The target was a DUF3846 domain-containing protein from Streptomyces.

Target sequence: MTALRYAVITPDGNLTHHDGPLAWDTLLGPEGRARVHLPGLAVAGWVNDIGLLYPERYPRNITGSCVLATLGANIQPYAGPVVFTGWNPANTARGLLEIQSLPQPVEHLDFAHGAVLKALAGQTPRELSPSWAEQIREIAEHARTAPTPGITIRTVRLP

Starting minibinder sequence: SSAKQKLFRLQMLIPYGVNADPDWFKELAKAAIEEMEGLVEEMEEEGESEEDIKKVKKAIEILKSAKSLEELKKLLKNKSNPDILFEVFDRIMQ

Predicted complex (target, then binder):
């Protein structure tokens, strides 16, 4: 297995950085993984494919859901650990792996994580607006309380 | 709304904006400019002060001047430019 730089936000809100193999079953659990699309970034998020269905095993990741939203992901609950890797979809046509080491955006992830933690604590990060911080708290409440999306459940929307 | 989501995301890109797709940045900036232009029109119709309207017009100018996120970050290193831009974002998002 090739060693890659990646990061993890655990459901307790901690961010850790790693340089090693992507042992997916250890990182996310054995049920498989889903890619979280981050438009305009060479970064992908990854979560357990069915983690929302099993909250006792994969509790909702409020901090991770907020960080994903700030990076452009759909605003919805995400469950269990959130893994961040580099992502280059053009590599498939070149016979190369799409998943790569996190590029220099490590600083972006650290900043986004710190900003989210401040907003969840009721503060406004120095370089962001009060309404940005309020939006984070609304996203957090949505992530905490929204019903699990299902085959017949209504579409979850921004409040 | 879609416009509020775009503004929310643009605000996060500004402090750390390296390696963002330039076309995605331009999409977000265009949406912000359109909202600010609408705000200017409303402010003019409601007779708000010229001083307040000038702030929004300055924010538009800042966004139009930057062809990339890196250029926007350079423009915002002037101490007054970040405050103007974020004040206008805050007003739009309320």
């Amino acid at each position: 297995m090739t060693a890659l730089r990646y990061a993890v936000i655990t459901p307790d809100g901690n961010l850790t950085h790693h340089d090693g193999p992507l042992a997916w079953d250890t990182l996310l659990g054995p049920e498989g993984r889903a890619r979280v699309h981050l438009p305009g970034l060479a970064v992908a998020g990854w979560v357990n494919d069915i983690g929302l269905l099993y909250p006792e095993r994969y509790p909702r990741n409020i901090t991770g859901s907020c960080v994903l939203a700030t990076l452009g992901a759909n605003i919805q609950p995400y469950a269990g650990p959130v893994v961040f890797t580099g992502w280059n979809p053009a590599n498939t046509a070149r016979g190369l792996l799409e998943i790569q080491s996190l590029p220099q955006p490590v600083e972006h992830l650290d900043f986004a994580h710190g900003a989210v933690l401040k907003a969840l604590a009721g503060q406004t990060p120095r370089e962001l607006s009060p309404s940005w911080a309020e939006q984070i708290r609304e996203i957090a409440e949505h992530a905490r309380t929204a019903p699990t999306p299902g085959i017949t459940i209504r579409t979850v929307r921004l409040p | 709304s879609s416009a509020k989501q775009k503004l929310f995301r643009l605000q996060m890109l500004i402090p750390y904006g390296v390696n963002a797709d330039p076309d995605w940045f331009k999409e977000l900036a265009k949406a912000a400019i359109e909202e600010m232009e609408g705000l200017v029109e409303e402010m003019e119709e409601e007779g708000e002060s010229e001083e307040d309207i000038k702030k929004v017009k300055k924010a538009i100018e800042i966004l139009k001047s930057a062809k990339s996120l890196e250029e926007l970050k350079k423009l915002l290193k002037n101490k007054s430019n970040p405050d103007i831009l974020f004040e206008v974002f805050d007003r739009i998002m309320q």

All structures and outcomes here were computed, not measured.

## Design 1: Asp90 to Val

Binder Asp90, in helix 5, was mutated to Val. The aspartate had rested against target Ser129 and hydrogen-bonded to the backbone and side chain of target Ser131. In this variant, predicted recognition of the target was far poorer than in the baseline, the starting sequence. No reliable binding pose emerged, but Val's side chain cannot form those hydrogen bonds, which probably mattered.

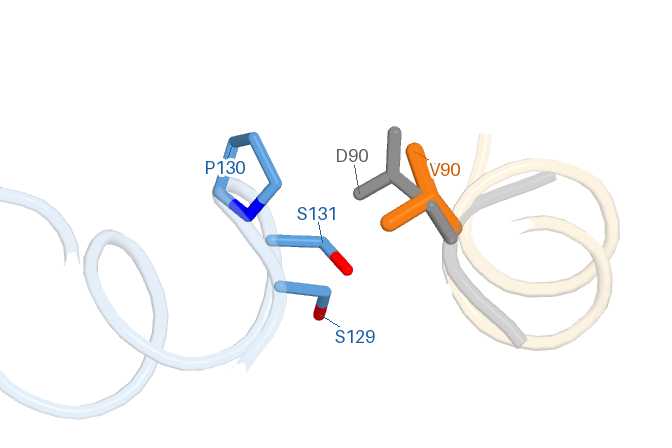
Asp90 to Val, overlaid on the baseline pose, with the old side chain gray, the new one orange and target Ser129, Pro130 and Ser131 blue. Only one of the repeated predictions is pictured each time, with dashes for its possible hydrogen bonds; the discussion ignores those that don't recur across predictions.

## Design 2: Pro82 to Lys

Binder Pro82, a helix 5 residue with no consistent target contact, became Lys. The variant's affinity was estimated to be higher than the baseline's, and the mutation was carried forward. Lys82 only grazed target Glu127, while binder Phe8 and Arg9 gained contacts with target Ala69. A positive charge near the glutamate may have helped, as may removing a proline from a helix.

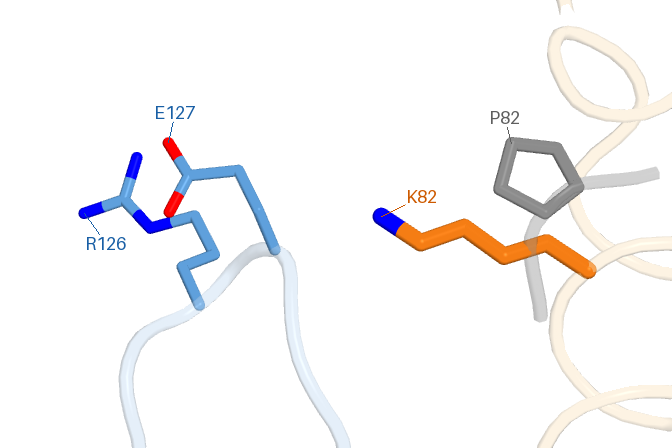
Pro82 to Lys, with target Arg126 and Glu127.

## Design 3: Met12 to Phe

Phe replaced binder Met12, which had reached from helix 1 to target Thr70, Phe111, Ala112 and Trp132. The mutation was predicted to make a better binder than the baseline, and it was kept alongside Lys82. Phe12 touched the same residues, and binder Tyr16 gained contacts with target Arg126 and Glu127. The larger, stiffer ring probably filled this aromatic pocket better than flexible Met.

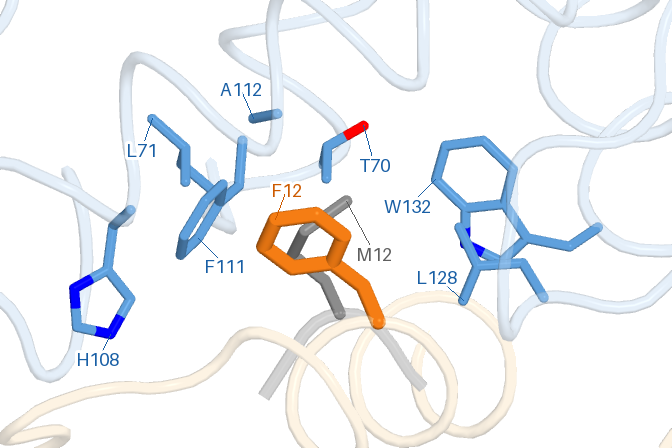
Met12 to Phe, with target residues including Thr70, Phe111, Ala112 and Trp132.

## Design 4: Tyr16 to Met

Binder loop residue Tyr16 became Met. It had lain against target Phe111, Glu127 and Leu128 and hydrogen-bonded to the target's Arg126 backbone. Swapped into the baseline, Met impaired modelled binding. It traded all those contacts for target His108, and the baseline's salt bridge between binder Lys82 and target Glu127 disappeared. The site seemed to prefer a broad ring with a polar tip.

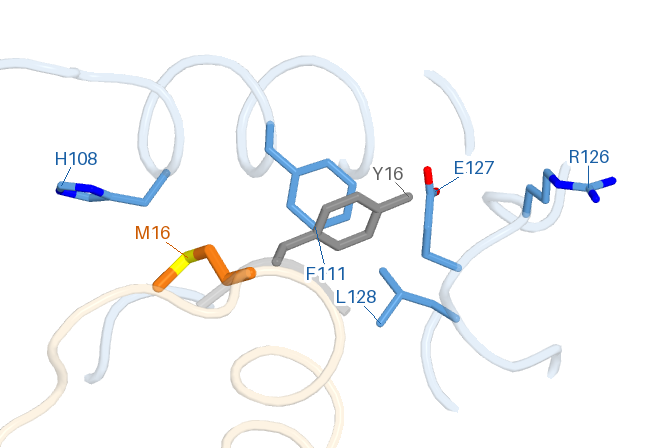
Tyr16 to Met, with target His108, Phe111, Arg126, Glu127 and Leu128.

## Design 5: Phe86 to His

In helix 5, His replaced binder Phe86, which had only brushed target Glu127. I read the prediction as a loss for binding against the baseline. His86 was just as peripheral, though binder Gln11 lost its hydrogen bond to the target's Ser129 backbone. The contacts at position 86 itself did not explain the result.

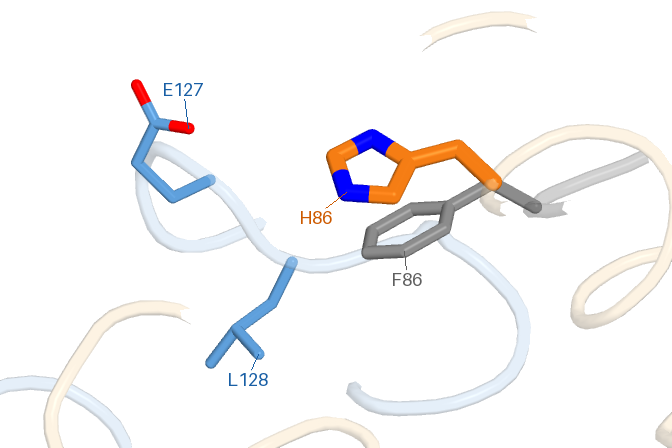
Phe86 to His, with target Glu127 and Leu128.

## Design 6: Arg9 to Phe

Binder Arg9, in helix 1, was changed to Phe. It had hydrogen-bonded to the target backbone at Ala69 and Ala73 and leaned on Gly72. Computed recognition of the target was far poorer than in the baseline. Phe9 touched target Leu41, Thr70, Leu71 and Gly72, but the hydrogen bonds were gone, and binder Phe12 lost target Trp132. Extra packing apparently could not replace a hydrogen-bond donor facing backbone carbonyls.

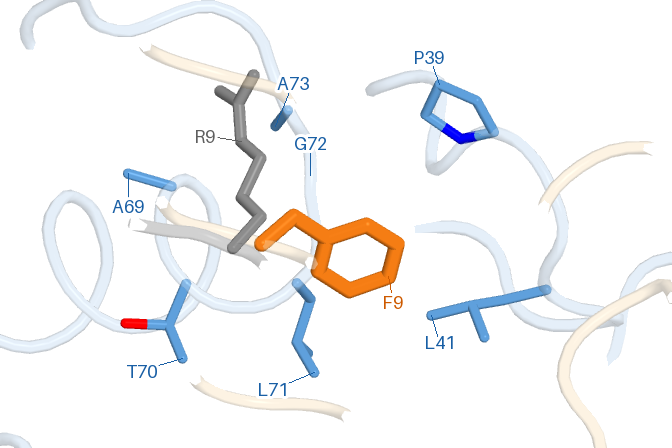
Arg9 to Phe, with target Pro39, Leu41 and Ala69 through Ala73.

## Design 7: Asn19 to Met

Met replaced binder Asn19, a loop residue in glancing contact with target Pro105 and His108. Estimated affinity was lower than the baseline's. Met19 just reached target Gly40, binder Ala20 gained contacts with target Gly40 and Leu41, and binder Trp24 lost target Leu71. The loop may have shifted, but these mixed changes gave no clear cause.

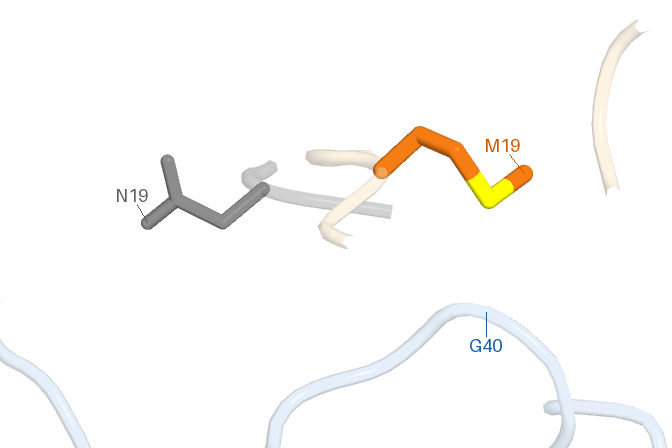
Asn19 to Met, with target Gly40 and the baseline binder overlaid on the new pose.

## Design 8: Gln11 to Phe

Binder Gln11, in helix 1, became Phe. Its amide had hydrogen-bonded to the backbone and side chain of target Ser129, and it had sat against target Trp132. Against the baseline, this was predicted to leave a much poorer binder. Phe11 merely skimmed target Leu128, and binder Arg9 lost its bonds to target Ala69 and Ala73. A bulky ring with no polar group for the serine probably unsettled the helix's seating.

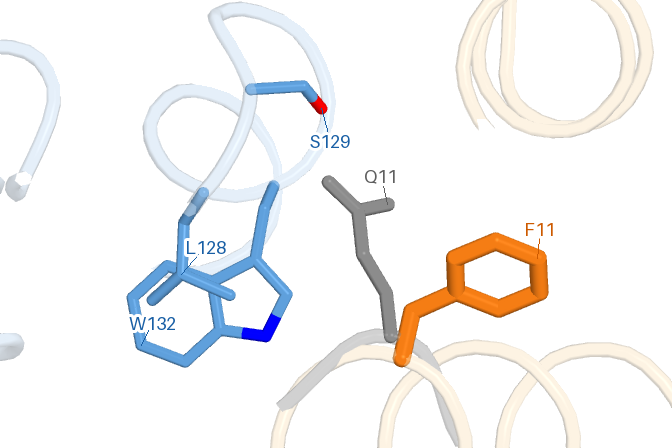
Gln11 to Phe, with target Leu128, Ser129 and Trp132.

## Design 9: Tyr16 to Arg

Arg replaced binder Tyr16, the loop residue bridging target Phe111 and the Arg126 to Leu128 stretch. Introduced into the baseline, it severely impaired predicted binding. Arg16 kept target Phe111 and formed salt bridges with target Glu107 and Glu127. However, the Arg126 bond vanished, binder Lys82 lost its own bridge to Glu127, and binder Phe12 lost target Trp132. As with Met, removing the ring seemed to disturb neighboring contacts, and new charge pairs did not compensate.

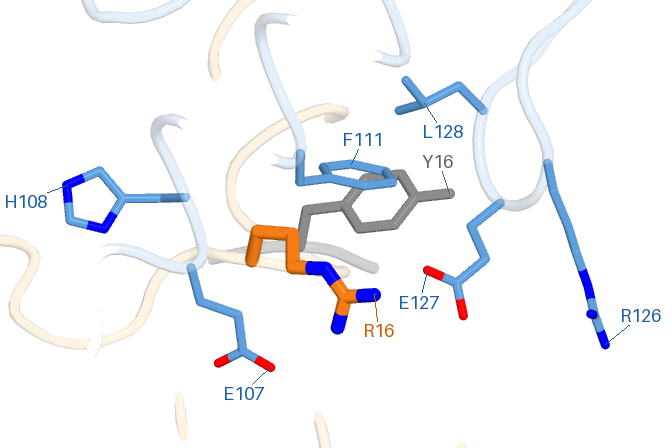
Tyr16 to Arg, with target residues including Glu107, Phe111, Arg126 and Glu127.

## Design 10: Trp24 to Ser

Binder Trp24, in helix 2, was mutated to Ser. Its indole had covered target Pro39, Gly40, Leu71 and Gly72. To my eye, the computed result was a loss for binding relative to the baseline. Ser24 scarcely reached target Pro39 and Gly40, and binder Arg9 lost its bonds to the target backbone. Ser was probably too small to span the patch.

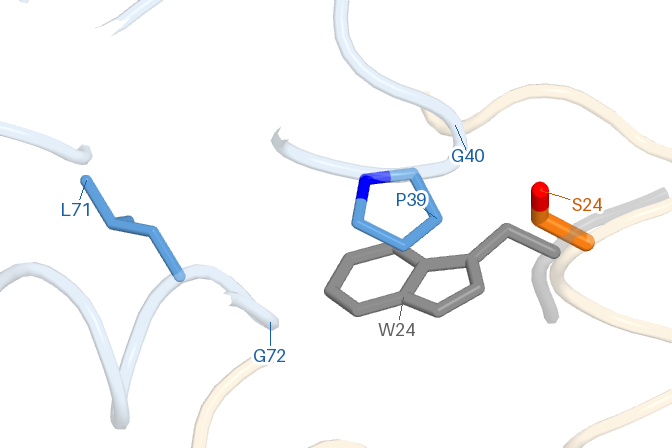
Trp24 to Ser, with target Pro39, Gly40, Leu71 and Gly72.

## Design 11: Trp24 to Ala

The same binder Trp24, lying across the target surface around Gly40 and Gly72, became Ala. In this variant, modelled recognition was poorer than in the baseline. Ala24 made only faint contact with target Gly40, and binder Arg9 switched from target Ala69 and Ala73 to Pro39. That suggested missing bulk, more than polarity, had been the trouble with Ser.

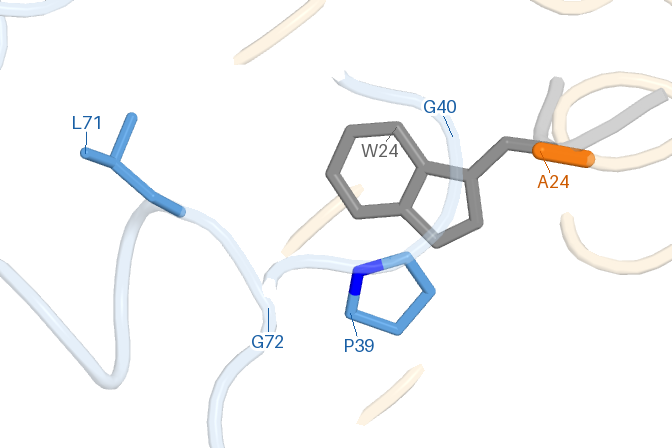
Trp24 to Ala, with target Pro39, Gly40, Leu71 and Gly72.

## Design 12: Asp90 to Leu

Leu replaced binder Asp90, which in the baseline hydrogen-bonded from helix 5 to target Ser131. Affinity was estimated to be far below the baseline's. Leu90 hardly met that serine, and binder Arg9 and Gln11 lost their usual bonds to the target backbone. Together with Val, this pointed to a need for a hydrogen-bonding side chain here.

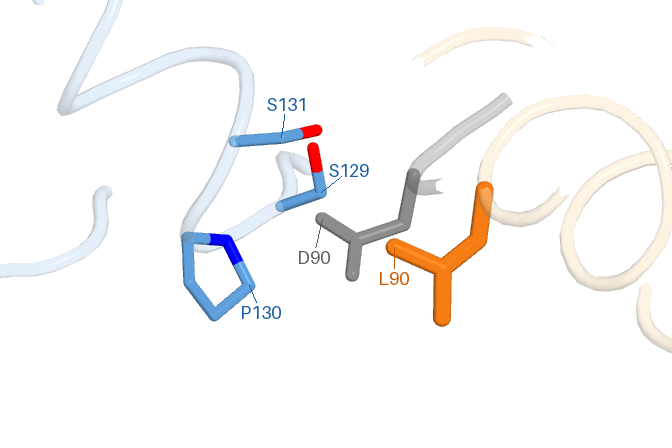
Asp90 to Leu, with target Ser129, Pro130 and Ser131.

## Design 13: Arg9 to Lys

Binder Arg9, the helix 1 donor to the backbone of target Ala69 and Ala73, became Lys. The mutation was predicted to give a poorer binder than the baseline. Lys9 bonded to target Gly72 and Ala73 but not Ala69, and binder Trp24 lost target Leu71. Keeping a donor cost less than Phe had, but a lone amine probably could not match the span of Arg's guanidinium group.

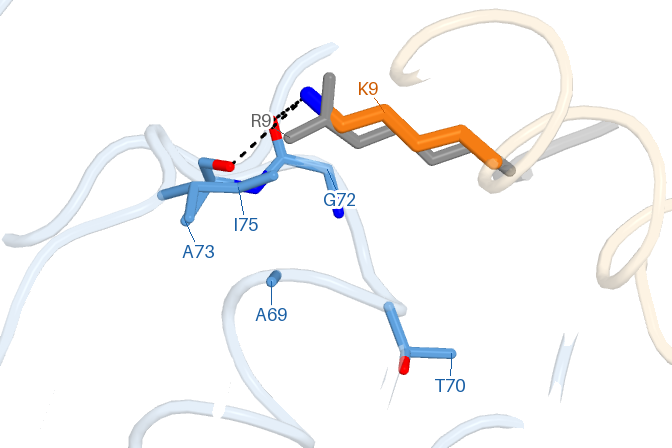
Arg9 to Lys, with target residues including Ala69, Gly72 and Ala73.

## Design 14: Ala20 to Val

Val replaced binder Ala20, a loop residue lightly touching target Gly40 and His108. Placed in the baseline, it boosted predicted binding and was kept with Lys82 and Phe12. Val20 lightly touched target Gly40 and Leu41, with no contact changes elsewhere. Extra nonpolar surface near Leu41 or a stiffer loop might have helped, though the contacts did not settle it.

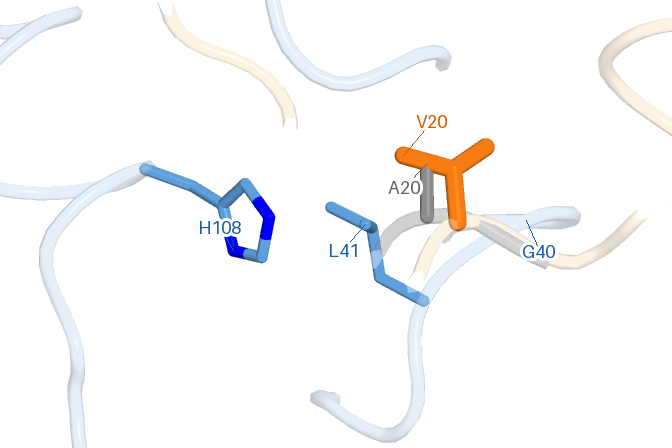
Ala20 to Val, with target Gly40, Leu41 and His108.

## Design 15: Trp24 to Met

Binder Trp24, still covering target Pro39, Gly40, Leu71 and Gly72 from helix 2, became Met. As I saw it, this was a predicted loss for binding against the updated baseline. Met24 retained only target Pro39, and binder Arg9 again left target Ala69 and Ala73. Every Trp24 replacement broke those bonds, so the indole probably also helped position Arg9.

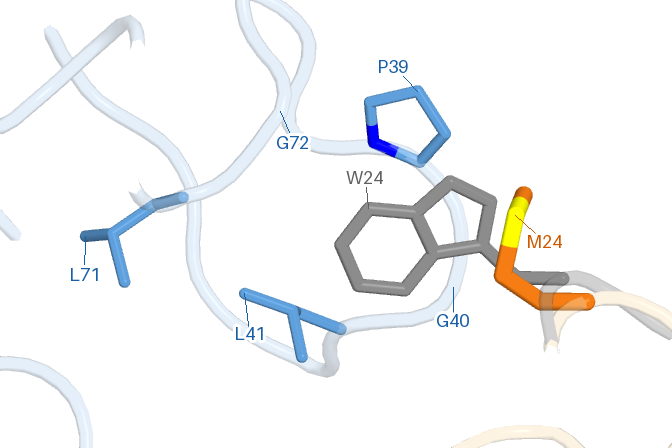
Trp24 to Met, with target Pro39, Gly40, Leu41, Leu71 and Gly72.

## Design 16: Pro15 to Lys

Lys replaced binder Pro15, a loop residue nestled against target Glu127 and Leu128. Predicted recognition was far poorer than in the baseline. Lys15 formed a salt bridge with target Glu127 but gave up Leu128, and binder Tyr16 lost its contact with that glutamate. Proline's rigidity had likely held the loop in a shape that suited Tyr16.

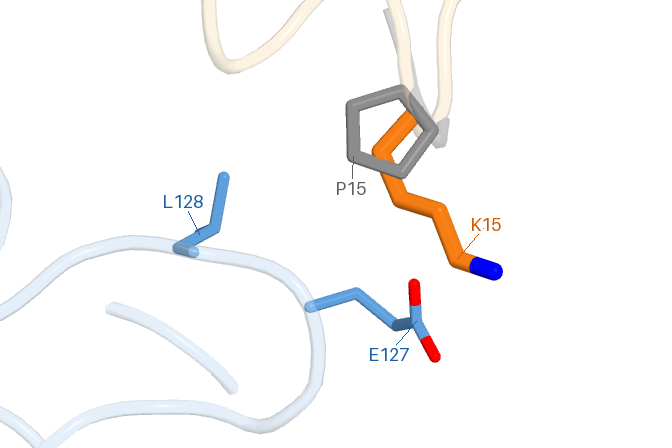
Pro15 to Lys, with target Glu127 and Leu128.

## The best design and what the target wanted

Design 14 was the best, combining Pro82 to Lys, Met12 to Phe and Ala20 to Val. It was predicted to bind far better than the starting sequence, with a confidently modelled interface.

Final sequence: SSAKQKLFRLQFLIPYGVNVDPDWFKELAKAAIEEMEGLVEEMEEEGESEEDIKKVKKAIEILKSAKSLEELKKLLKNKSNKDILFEVFDRIMQ

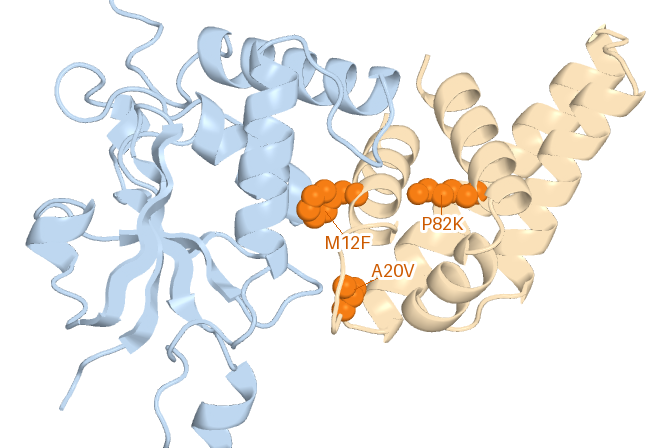
The final complex, with the target pale blue, the binder pale orange and side chains differing from the start as orange spheres.

The predictions favored aromatic binder residues on the target's nonpolar surfaces: Phe12 at target Phe111 and Trp132, Tyr16 along the target's Arg126 to Leu128 loop, and Trp24 across target Pro39 and Leu71. Binder Phe8 also packed against the target helix bearing Trp132, but was never varied.

Around that core, they favored hydrogen-bonding side chains: Arg9 for the target's Ala69 and Ala73 backbone, Gln11 for target Ser129, and Asp90 for target Ser131. At the binder's edges, they preferred rigid Pro15, Val20 over Ala, and positive Lys82 paired with target Glu127. Asn19 and Phe86 also beat their tested replacements, for unclear reasons.

The predictions argued against making the polar anchors hydrophobic, shortening Arg9 to Lys, shrinking Trp24, or trading Pro15 or Tyr16 for a salt bridge.